Nanobody design against a Sulfurovum DUF2249 protein

Target, a DUF2249 domain-containing protein from Sulfurovum sp., possibly a single domain of it: MIKIPLDARELEHPIPLQLAIGYLQKMSQEEYLYMLHRKRPVPLIELAKEKGFICLVEKDKQEVWHILISKNQEINLEELMDV

Starting nanobody binder: QVQLVESGGGLVQAGGSLRLSCAASGSIDNFLFMGWYRQAPGKQRELVAAIIGRRSIYYADSVKGRFTLSRDNAKNTVYLQMNSLKPEDTAVYYCNVIANGNYWGQGTQVTVSS

Folding the sequences together gives this model.
Amino acid sequence: MIKIPLDARELEHPIPLQLAIGYLQKMSQEEYLYMLHRKRPVPLIELAKEKGFICLVEKDKQEVWHILISKNQEINLEELMDV
Amino acid sequence: QVQLVESGGGLVQAGGSLRLSCAASGSIDNFLFMGWYRQAPGKQRELVAAIIGRRSIYYADSVKGRFTLSRDNAKNTVYLQMNSLKPEDTAVYYCNVIANGNYWGQGTQVTVSS
Repeated sequence: MIKIPLDARELEHPIPLQLAIGYLQKMSQEEYLYMLHRKRPVPLIELAKEKGFICLVEKDKQEVWHILISKNQEINLEELMDV
Repeated sequence: QVQLVESGGGLVQAGGSLRLSCAASGSIDNFLFMGWYRQAPGKQRELVAAIIGRRSIYYADSVKGRFTLSRDNAKNTVYLQMNSLKPEDTAVYYCNVIANGNYWGQGTQVTVSS
């Protein structure tokens, strides 16, 4: 699996959402989005689930949100999470 | 392929209203994103309003309460109703649709005179 990193911790709304949606449109079955965010990105998570992407969301000990999204239903996102 | 055709721009006095339309050729029932950007001379393009998936709607703070985004799925058309227009709203407005591809309209000029 190929990581698409997106560190959105210093980005202003709506830029993280715009970038992530662009990646979801282009990503292959071999890729996954790994997003870091200051907040839980509810619109993105809802979009991903609505469109049949698998999604894993966790907050780490430093209060950073980790959001993993893939269109590959056969992978385990928990194994790819750094939290 | 999807082609986007924008209409409804023009010249209007401050306090007036305009309704922008973005009509898509072909079927785009599986939107990720449908929205309007604007770009004034010498400024960066900014997102004004968008529908994300089926239900999530975004408005820039500068337009909240004045602009309303809607869509007509039967006509594959997105509308931006712009009320209480200000000179600061003067820009070229671009429709953007992200679905099976990333599509942009040609732009429509909106000019708000004081």

The site is largely helical. Its hydrophobic patch, including target Leu17, Ile21 and Leu47, meets binder Leu32 and Phe33 in CDR1 and Ile52 in CDR2. Around the patch, target Gln18, Gln25, Glu50 and Lys51 form hydrogen bonds with the binder, while a target loop carrying His13 and Pro14 lies against binder Tyr58.

All structures are modeled, and the effects on binding are estimates that no experiment has tested. Numbering runs sequentially along each chain, without an antibody scheme. Mutations are always in the binder, and each variant is built on and compared with the baseline, the best design so far.

1. Leu32Trp + Arg55Lys is predicted to improve binding greatly. In CDR1, Leu32 packs against target Ile21, Gln25, Leu47 and Lys51; the larger indole keeps these partners and also reaches target Leu24 and Phe53. In CDR2, Arg55 has no stable contact, and Lys55 only grazes target Glu46 and Glu50. Binder Asn30 gains a hydrogen bond to target Lys51. Fuller coverage of the hydrophobic patch is a plausible explanation, though this pair cannot separate the mutations. Both enter the baseline.

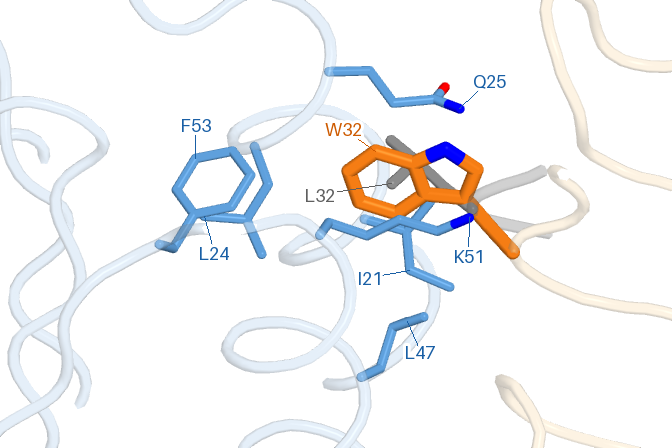
Leu32Trp beside target Ile21, Leu24, Gln25, Leu47, Lys51 and Phe53, with the old side chain gray, the new one orange and target residues blue. Each close-up shows one of several predicted models, with close polar atoms joined by dashes; some don't hold up in repeat predictions, and the text doesn't count them.

2. Phe31Trp + Trp32Asp, both in CDR1, is predicted to impair binding severely. Asp32 forms a salt bridge with target Lys51 and a hydrogen bond with Gln25, but gives up the indole's packing on target Ile21, Leu24 and Phe53. The hydrogen bonds to target Lys51 from binder Asn30 and the backbone of residue 31 also disappear. The new polar contacts probably cannot make up for these losses. The baseline stays.

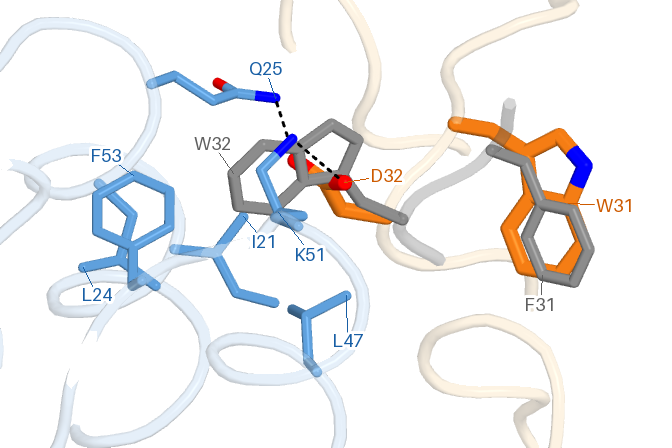
Phe31Trp + Trp32Asp with target Ile21, Leu24, Gln25, Leu47, Lys51 and Phe53.

3. Phe31Thr + Arg54Tyr leaves predicted binding essentially unchanged. Thr31 in CDR1 keeps the backbone hydrogen bond to target Lys51, and Tyr54 in CDR2 keeps both the backbone bond and the packing with target Glu50. Backbone bonds need no particular side chain, which may explain the tolerance, although opposing effects could also cancel. Neither mutation is kept.

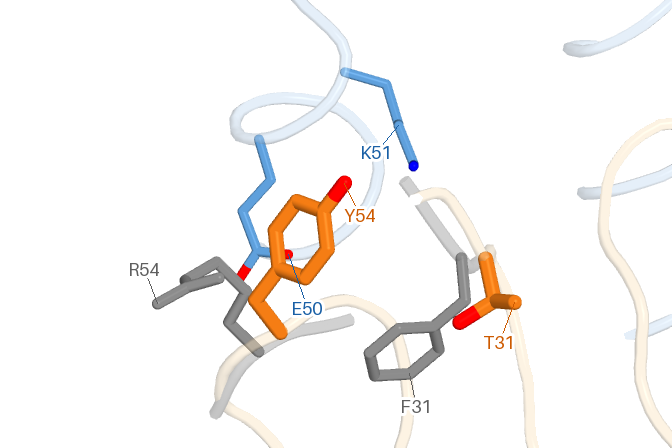
Phe31Thr + Arg54Tyr near target Glu50 and Lys51.

4. With Phe31Arg + Tyr58Ile, the prediction is impaired binding. Arg31 retains the backbone bond to target Lys51. In CDR2, Ile58 packs on target His13 as tyrosine does and adds Pro43, while binder Phe33 loses target Leu17. That loss, or a positive charge placed near target Lys51, could contribute, but neither mutation can be singled out. The pair is dropped.

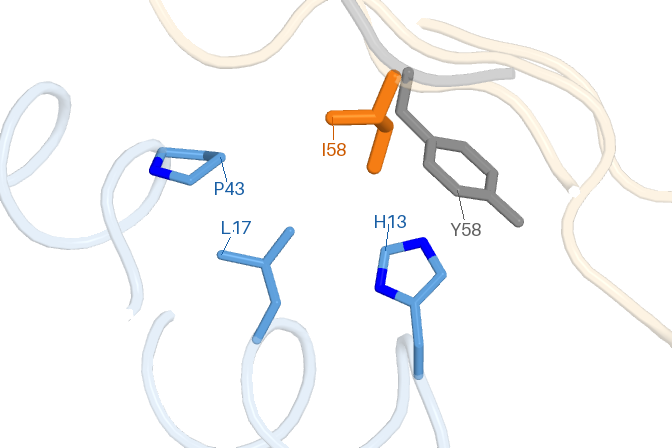
Tyr58Ile with target His13, Leu17 and Pro43.

5. Ile52Trp + Ala99Ser is predicted to impair binding sharply. Trp52 in CDR2 touches the same target residues as isoleucine, Leu17, Pro43 and Leu47, and Ser99 in CDR3 preserves a backbone hydrogen bond to target Gln25. Nearby, however, binder Ser56 loses its packing on target Pro43 and its hydrogen bond to Glu46. The bulky indole may displace that part of CDR2, though an effect of Ser99 cannot be excluded. The baseline holds.

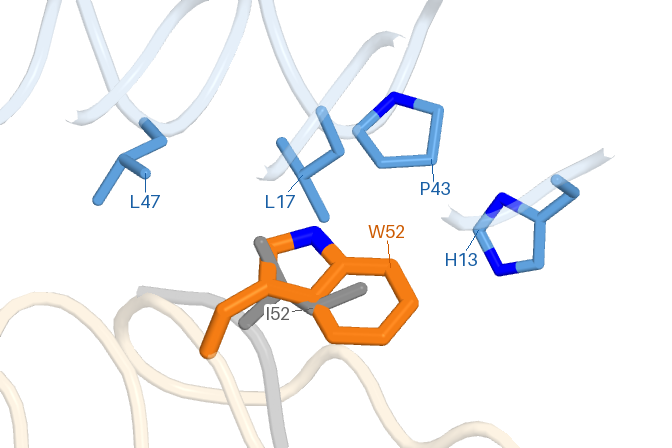
Ile52Trp among target His13, Leu17, Pro43 and Leu47.

6. Ser56Asn is predicted to improve binding. At this CDR2 position, both residues pack on target Pro43 and hydrogen-bond to Glu46. The longer amide may reach the carboxylate with better geometry, but the unchanged contacts do not explain the gain. Asn56 joins the baseline.

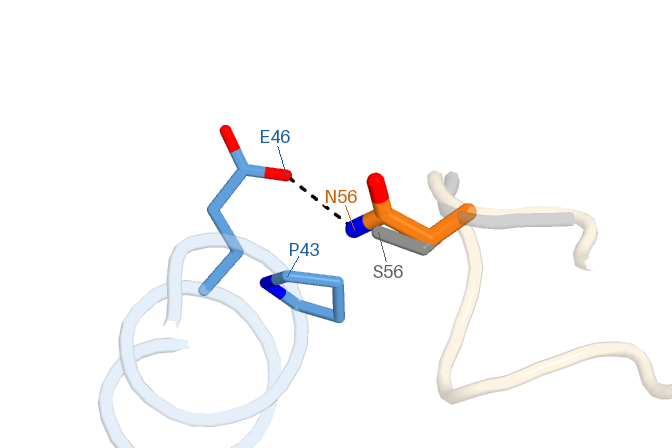
Ser56Asn next to target Pro43 and Glu46.

7. Phe33Met makes little difference to predicted binding. The flexible methionine in CDR1 maintains the ring's contact with target Leu17 and adds Ile21. Nonpolar bulk, aromatic or not, appears sufficient here, and the extra contact brings no clear advantage. Phe33 remains.

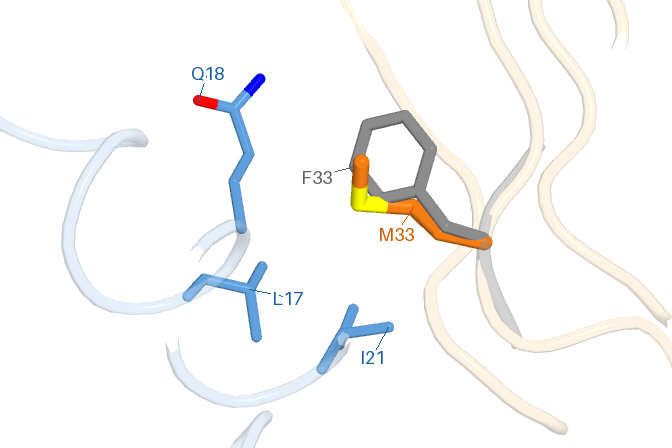
Phe33Met with target Leu17, Gln18 and Ile21.

8. Gly53Lys + Ile98His is predicted to impair binding heavily. In the baseline, Gly53 in CDR2 lightly touches target Leu47 and Glu50, and Ile98 in CDR3 brushes target Ile21 and Gln25. The variant cannot be placed reliably on the target, so its contacts are unknown. Crowding at position 53 and added polarity at 98 are both possible causes. Neither mutation goes forward.

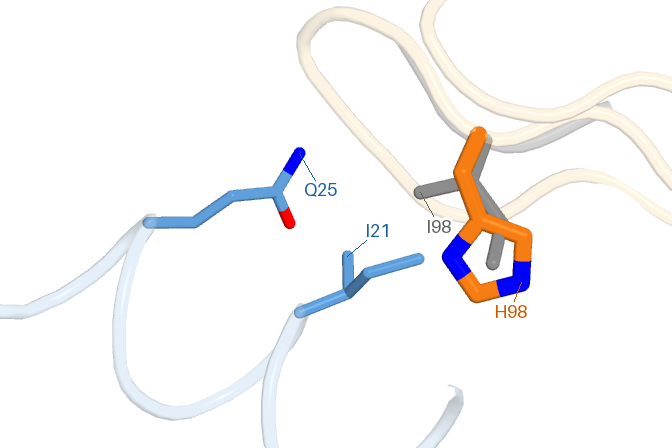
Ile98His near target Ile21 and Gln25, with the variant superimposed on the earlier design's pose.

9. Trp32Leu, a reversion in CDR1, is predicted to impair binding. Leucine still packs on target Ile21, Gln25, Leu47 and Lys51 but falls short of Leu24 and Phe53. Neighboring contacts rearrange, and binder Ala99 loses its backbone bond to target Gln25. This single change shows that tryptophan contributes in its own right, probably by covering more hydrophobic surface. Trp32 stays.

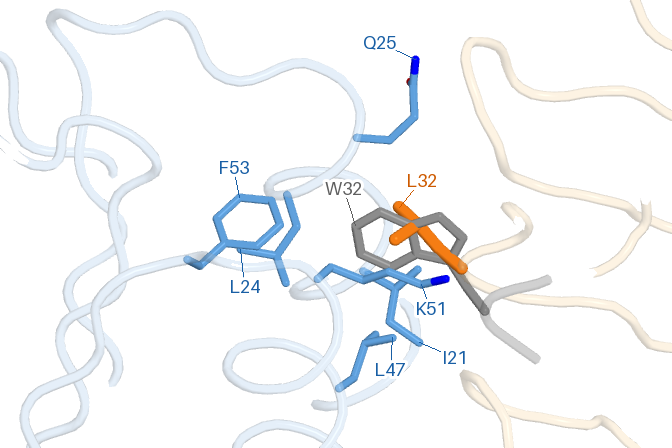
Trp32Leu against target Ile21, Leu24, Gln25, Leu47, Lys51 and Phe53.

10. For Ile98Gly, binding is predicted to be greatly impaired. Ile98 makes only glancing contact with target Ile21 and Gln25, and glycine keeps just the latter. Binder Phe33 also shifts from target Leu17 to Ile21. Such small changes hardly account for the outcome; isoleucine may support the shape of CDR3 and adjacent CDR1, which a flexible glycine would loosen. Ile98 is retained.

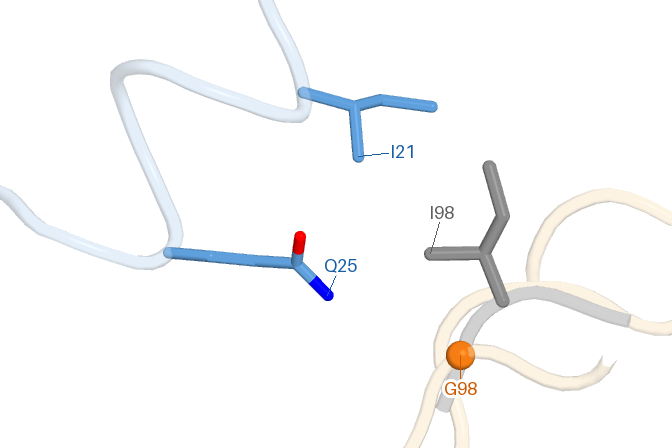
Ile98Gly beside target Ile21 and Gln25.

11. Phe33Gly + Tyr58Trp is predicted to impair binding. Trp58 in CDR2 keeps the packing on target His13, adds a hydrogen bond to it and reaches Pro14. Binder Arg54 also gains a salt bridge with target Glu50. Gly33, however, leaves target Leu17 without its CDR1 partner. A gap over the hydrophobic patch may outweigh the gains at the rim, although the mutations are not separated. The baseline is unchanged.

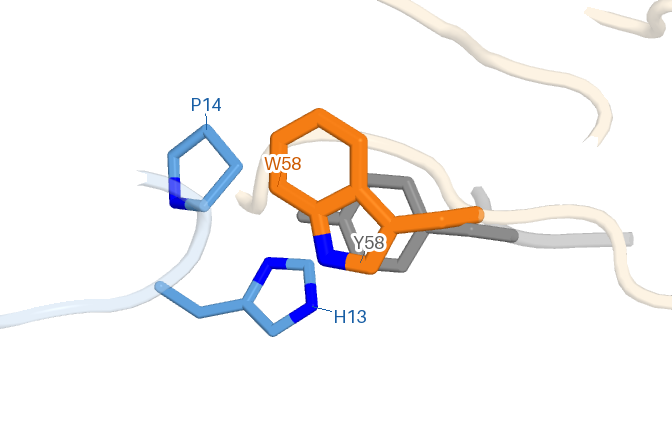
Tyr58Trp with target His13 and Pro14.

12. Gly53Phe + Lys55Val, both in CDR2, is predicted to impair binding substantially. Positions that only skim the target now pack against it, binder Phe53 on target Glu50 and Lys51, and Val55 on target Pro43, Glu46 and Leu47. Meanwhile, binder Arg54 loses its backbone bond to target Glu50, and Asn56 loses target Pro43 and Glu46. The new packing seems to come at the expense of the loop's existing fit. Both mutations are discarded.

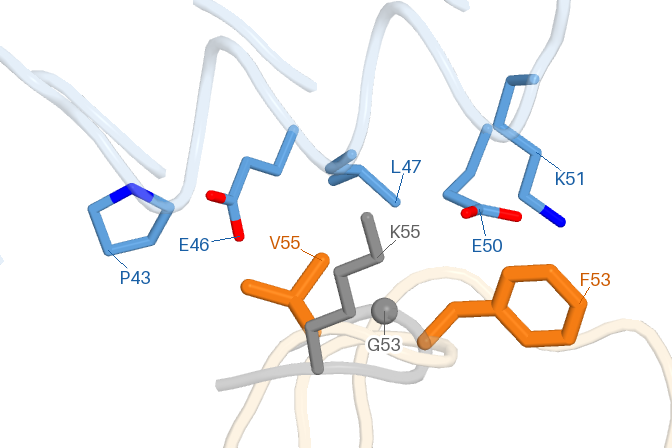
Gly53Phe + Lys55Val facing target Pro43, Glu46, Leu47, Glu50 and Lys51.

13. Arg54Tyr, this time alone, is predicted to impair binding. The CDR2 backbone bond and packing with target Glu50 persist, so the contacts offer no clear explanation. Losing a positive charge near that glutamate may matter. The neutral result in variant 3 could reflect the accompanying Thr31 or the earlier baseline with Ser56. Arg54 stays.

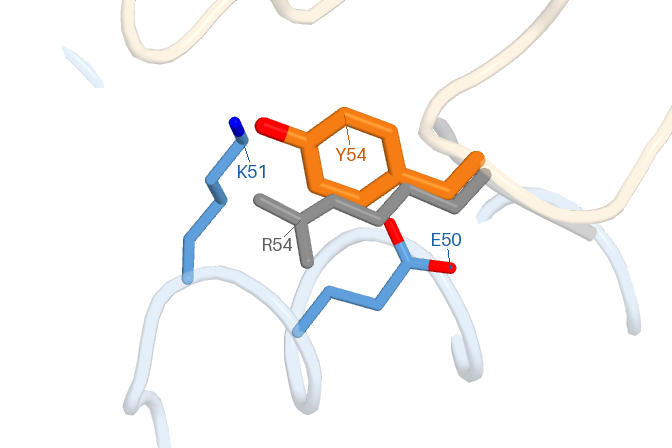
Arg54Tyr near target Glu50 and Lys51.

14. Ile52Leu is predicted to impair binding by a wide margin. Leucine holds on to target Pro43 and Leu47 but loses Leu17. The change spreads beyond CDR2: in the binder framework, Tyr37 trades its hydrogen bond with target Gln18 for packing on Pro14, and Leu47 moves from target Pro14 to Pro43. Binder Asn56 also loses its packing on target Pro43. Since the two isomers are similarly hydrophobic, isoleucine's branching probably sets the fit. Ile52 remains.

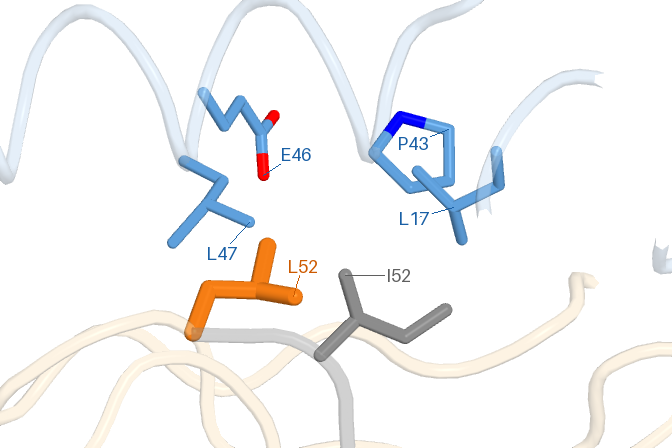
Ile52Leu among target Leu17, Pro43, Glu46 and Leu47.

15. Asn56Phe + Tyr58Glu, both in CDR2, is predicted to improve binding. Phe56 gives up the hydrogen bond to target Glu46 and instead packs across target Val42, Pro43 and Glu46. Glu58 replaces tyrosine's packing on target His13 with a hydrogen bond. Binder Lys55 now forms a salt bridge with target Glu46, and Tyr37 adds packing on target Pro14. The loop appears to cover more nonpolar surface while still giving the carboxylate a partner. Both mutations enter the baseline, with their separate shares unresolved.

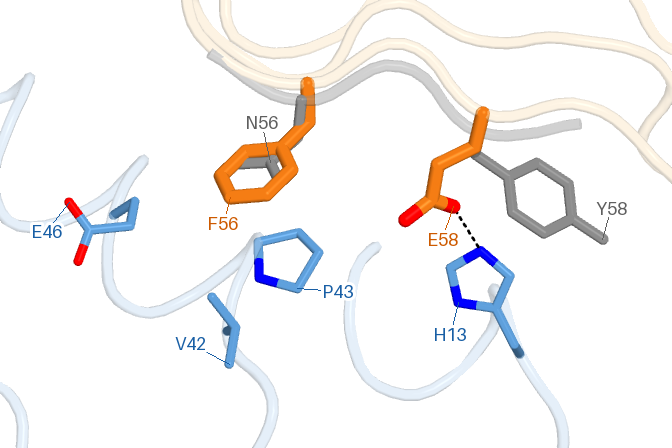
Asn56Phe + Tyr58Glu with target His13, Val42, Pro43 and Glu46.

16. Ile52Asn is predicted to impair binding drastically. Asparagine hydrogen-bonds to the backbone of target Pro43 and still packs on target Pro43 and Leu47, but it loses Leu17. The salt bridge from binder Lys55 to target Glu46 also breaks. As with the other replacements here, a disturbed CDR2 fit seems likely, perhaps compounded by burying an amide against hydrophobic residues. The mutation is dropped.

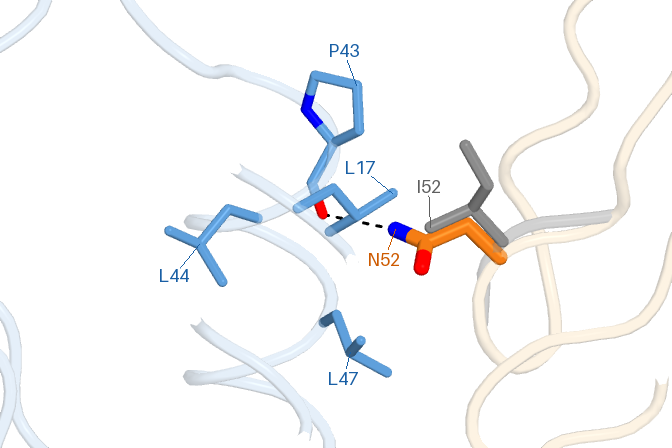
Ile52Asn with target Leu17, Pro43, Leu44 and Leu47.

17. With Gly53Glu, binding is predicted to be severely impaired. Glutamate packs on target Leu47 and Glu50, which glycine only skims, and forms a salt bridge with Lys51, but its charge sits close to that of target Glu50. Binder Trp32 loses target Ile21, and Phe33 slips from target Leu17 to Ile21. Repulsion may contribute, yet the poor predictions for variants carrying lysine or phenylalanine here also suggest that this CDR2 position has little room. Gly53 stays.

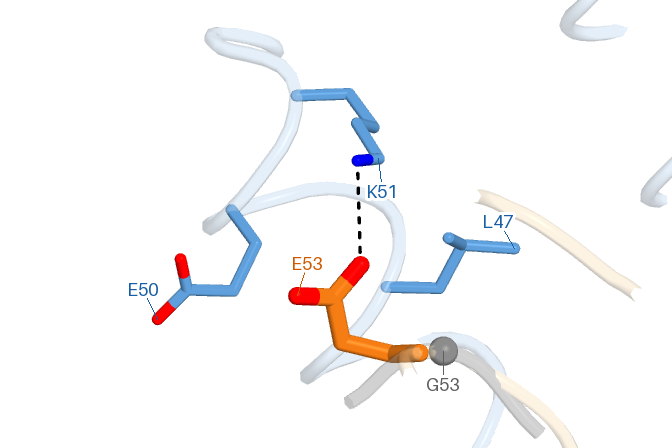
Gly53Glu beside target Leu47, Glu50 and Lys51.

18. Phe56Leu is predicted to impair binding. Leucine keeps target Pro43 but no longer packs on Val42 or Glu46, and binder Lys55 loses its salt bridge with target Glu46. Hydrophobicity alone seems insufficient at this CDR2 position, where the broad ring may both span the helix surface and steady the neighboring lysine. Phe56 is kept.

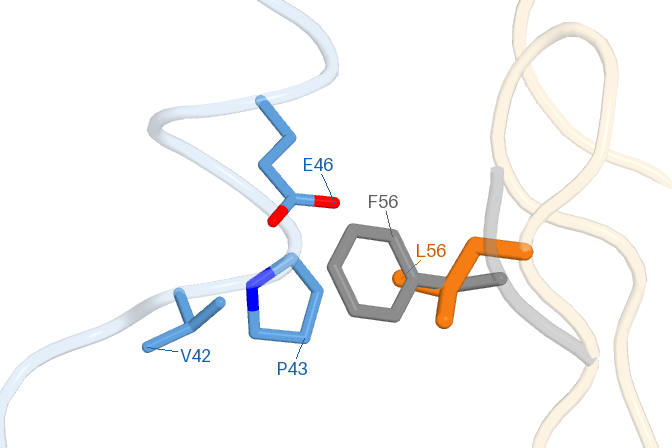
Phe56Leu against target Val42, Pro43 and Glu46.

The best design is variant 15, which differs from the start by Leu32Trp + Arg55Lys + Ser56Phe + Tyr58Glu. Its interface is modeled with confidence, and its predicted binding is greatly improved over the starting nanobody.

Final sequence: QVQLVESGGGLVQAGGSLRLSCAASGSIDNFWFMGWYRQAPGKQRELVAAIIGRKFIEYADSVKGRFTLSRDNAKNTVYLQMNSLKPEDTAVYYCNVIANGNYWGQGTQVTVSS

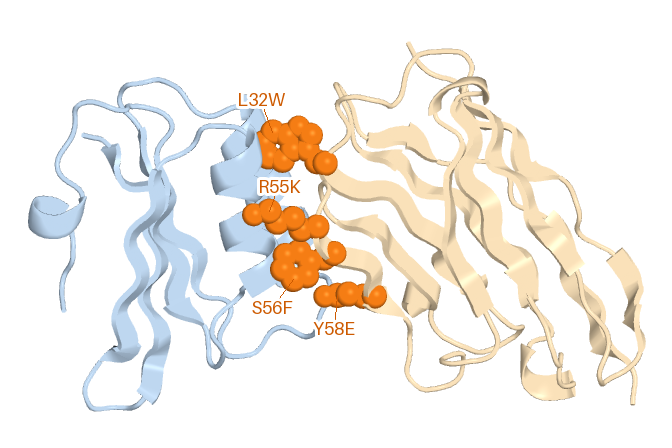
The whole final complex, with the target pale blue, the binder pale orange and the side chains that differ from the start as orange spheres.

For this target, the predictions favor well-fitted hydrophobic side chains at three binder positions. Tryptophan at 32 covers the patch of target Ile21, Leu24, Leu47 and Phe53. Isoleucine at 52 fits among target Leu17, Pro43 and Leu47, and a broad aromatic ring at 56 spans target Val42, Pro43 and Glu46. In supporting roles, binder position 33 accepts phenylalanine or methionine over target Leu17, position 53 is best left as glycine, and Ile98 is worth keeping despite its light contact.

At the rim, the favored design places binder Arg54 beside target Glu50 and pairs Lys55 with target Glu46 and Glu58 with target His13, though the last two mutations are not assessed alone. It also has hydrogen bonds from binder Asn30 and the Phe31 backbone to target Lys51, from Tyr37 to target Gln18, and from the Ala99 backbone to target Gln25. The predictions argue against shrinking binder residues 32, 56 or 98, reshaping 52, adding bulk at 53, or trading hydrophobic packing for an extra hydrogen bond or salt bridge in the center of the site.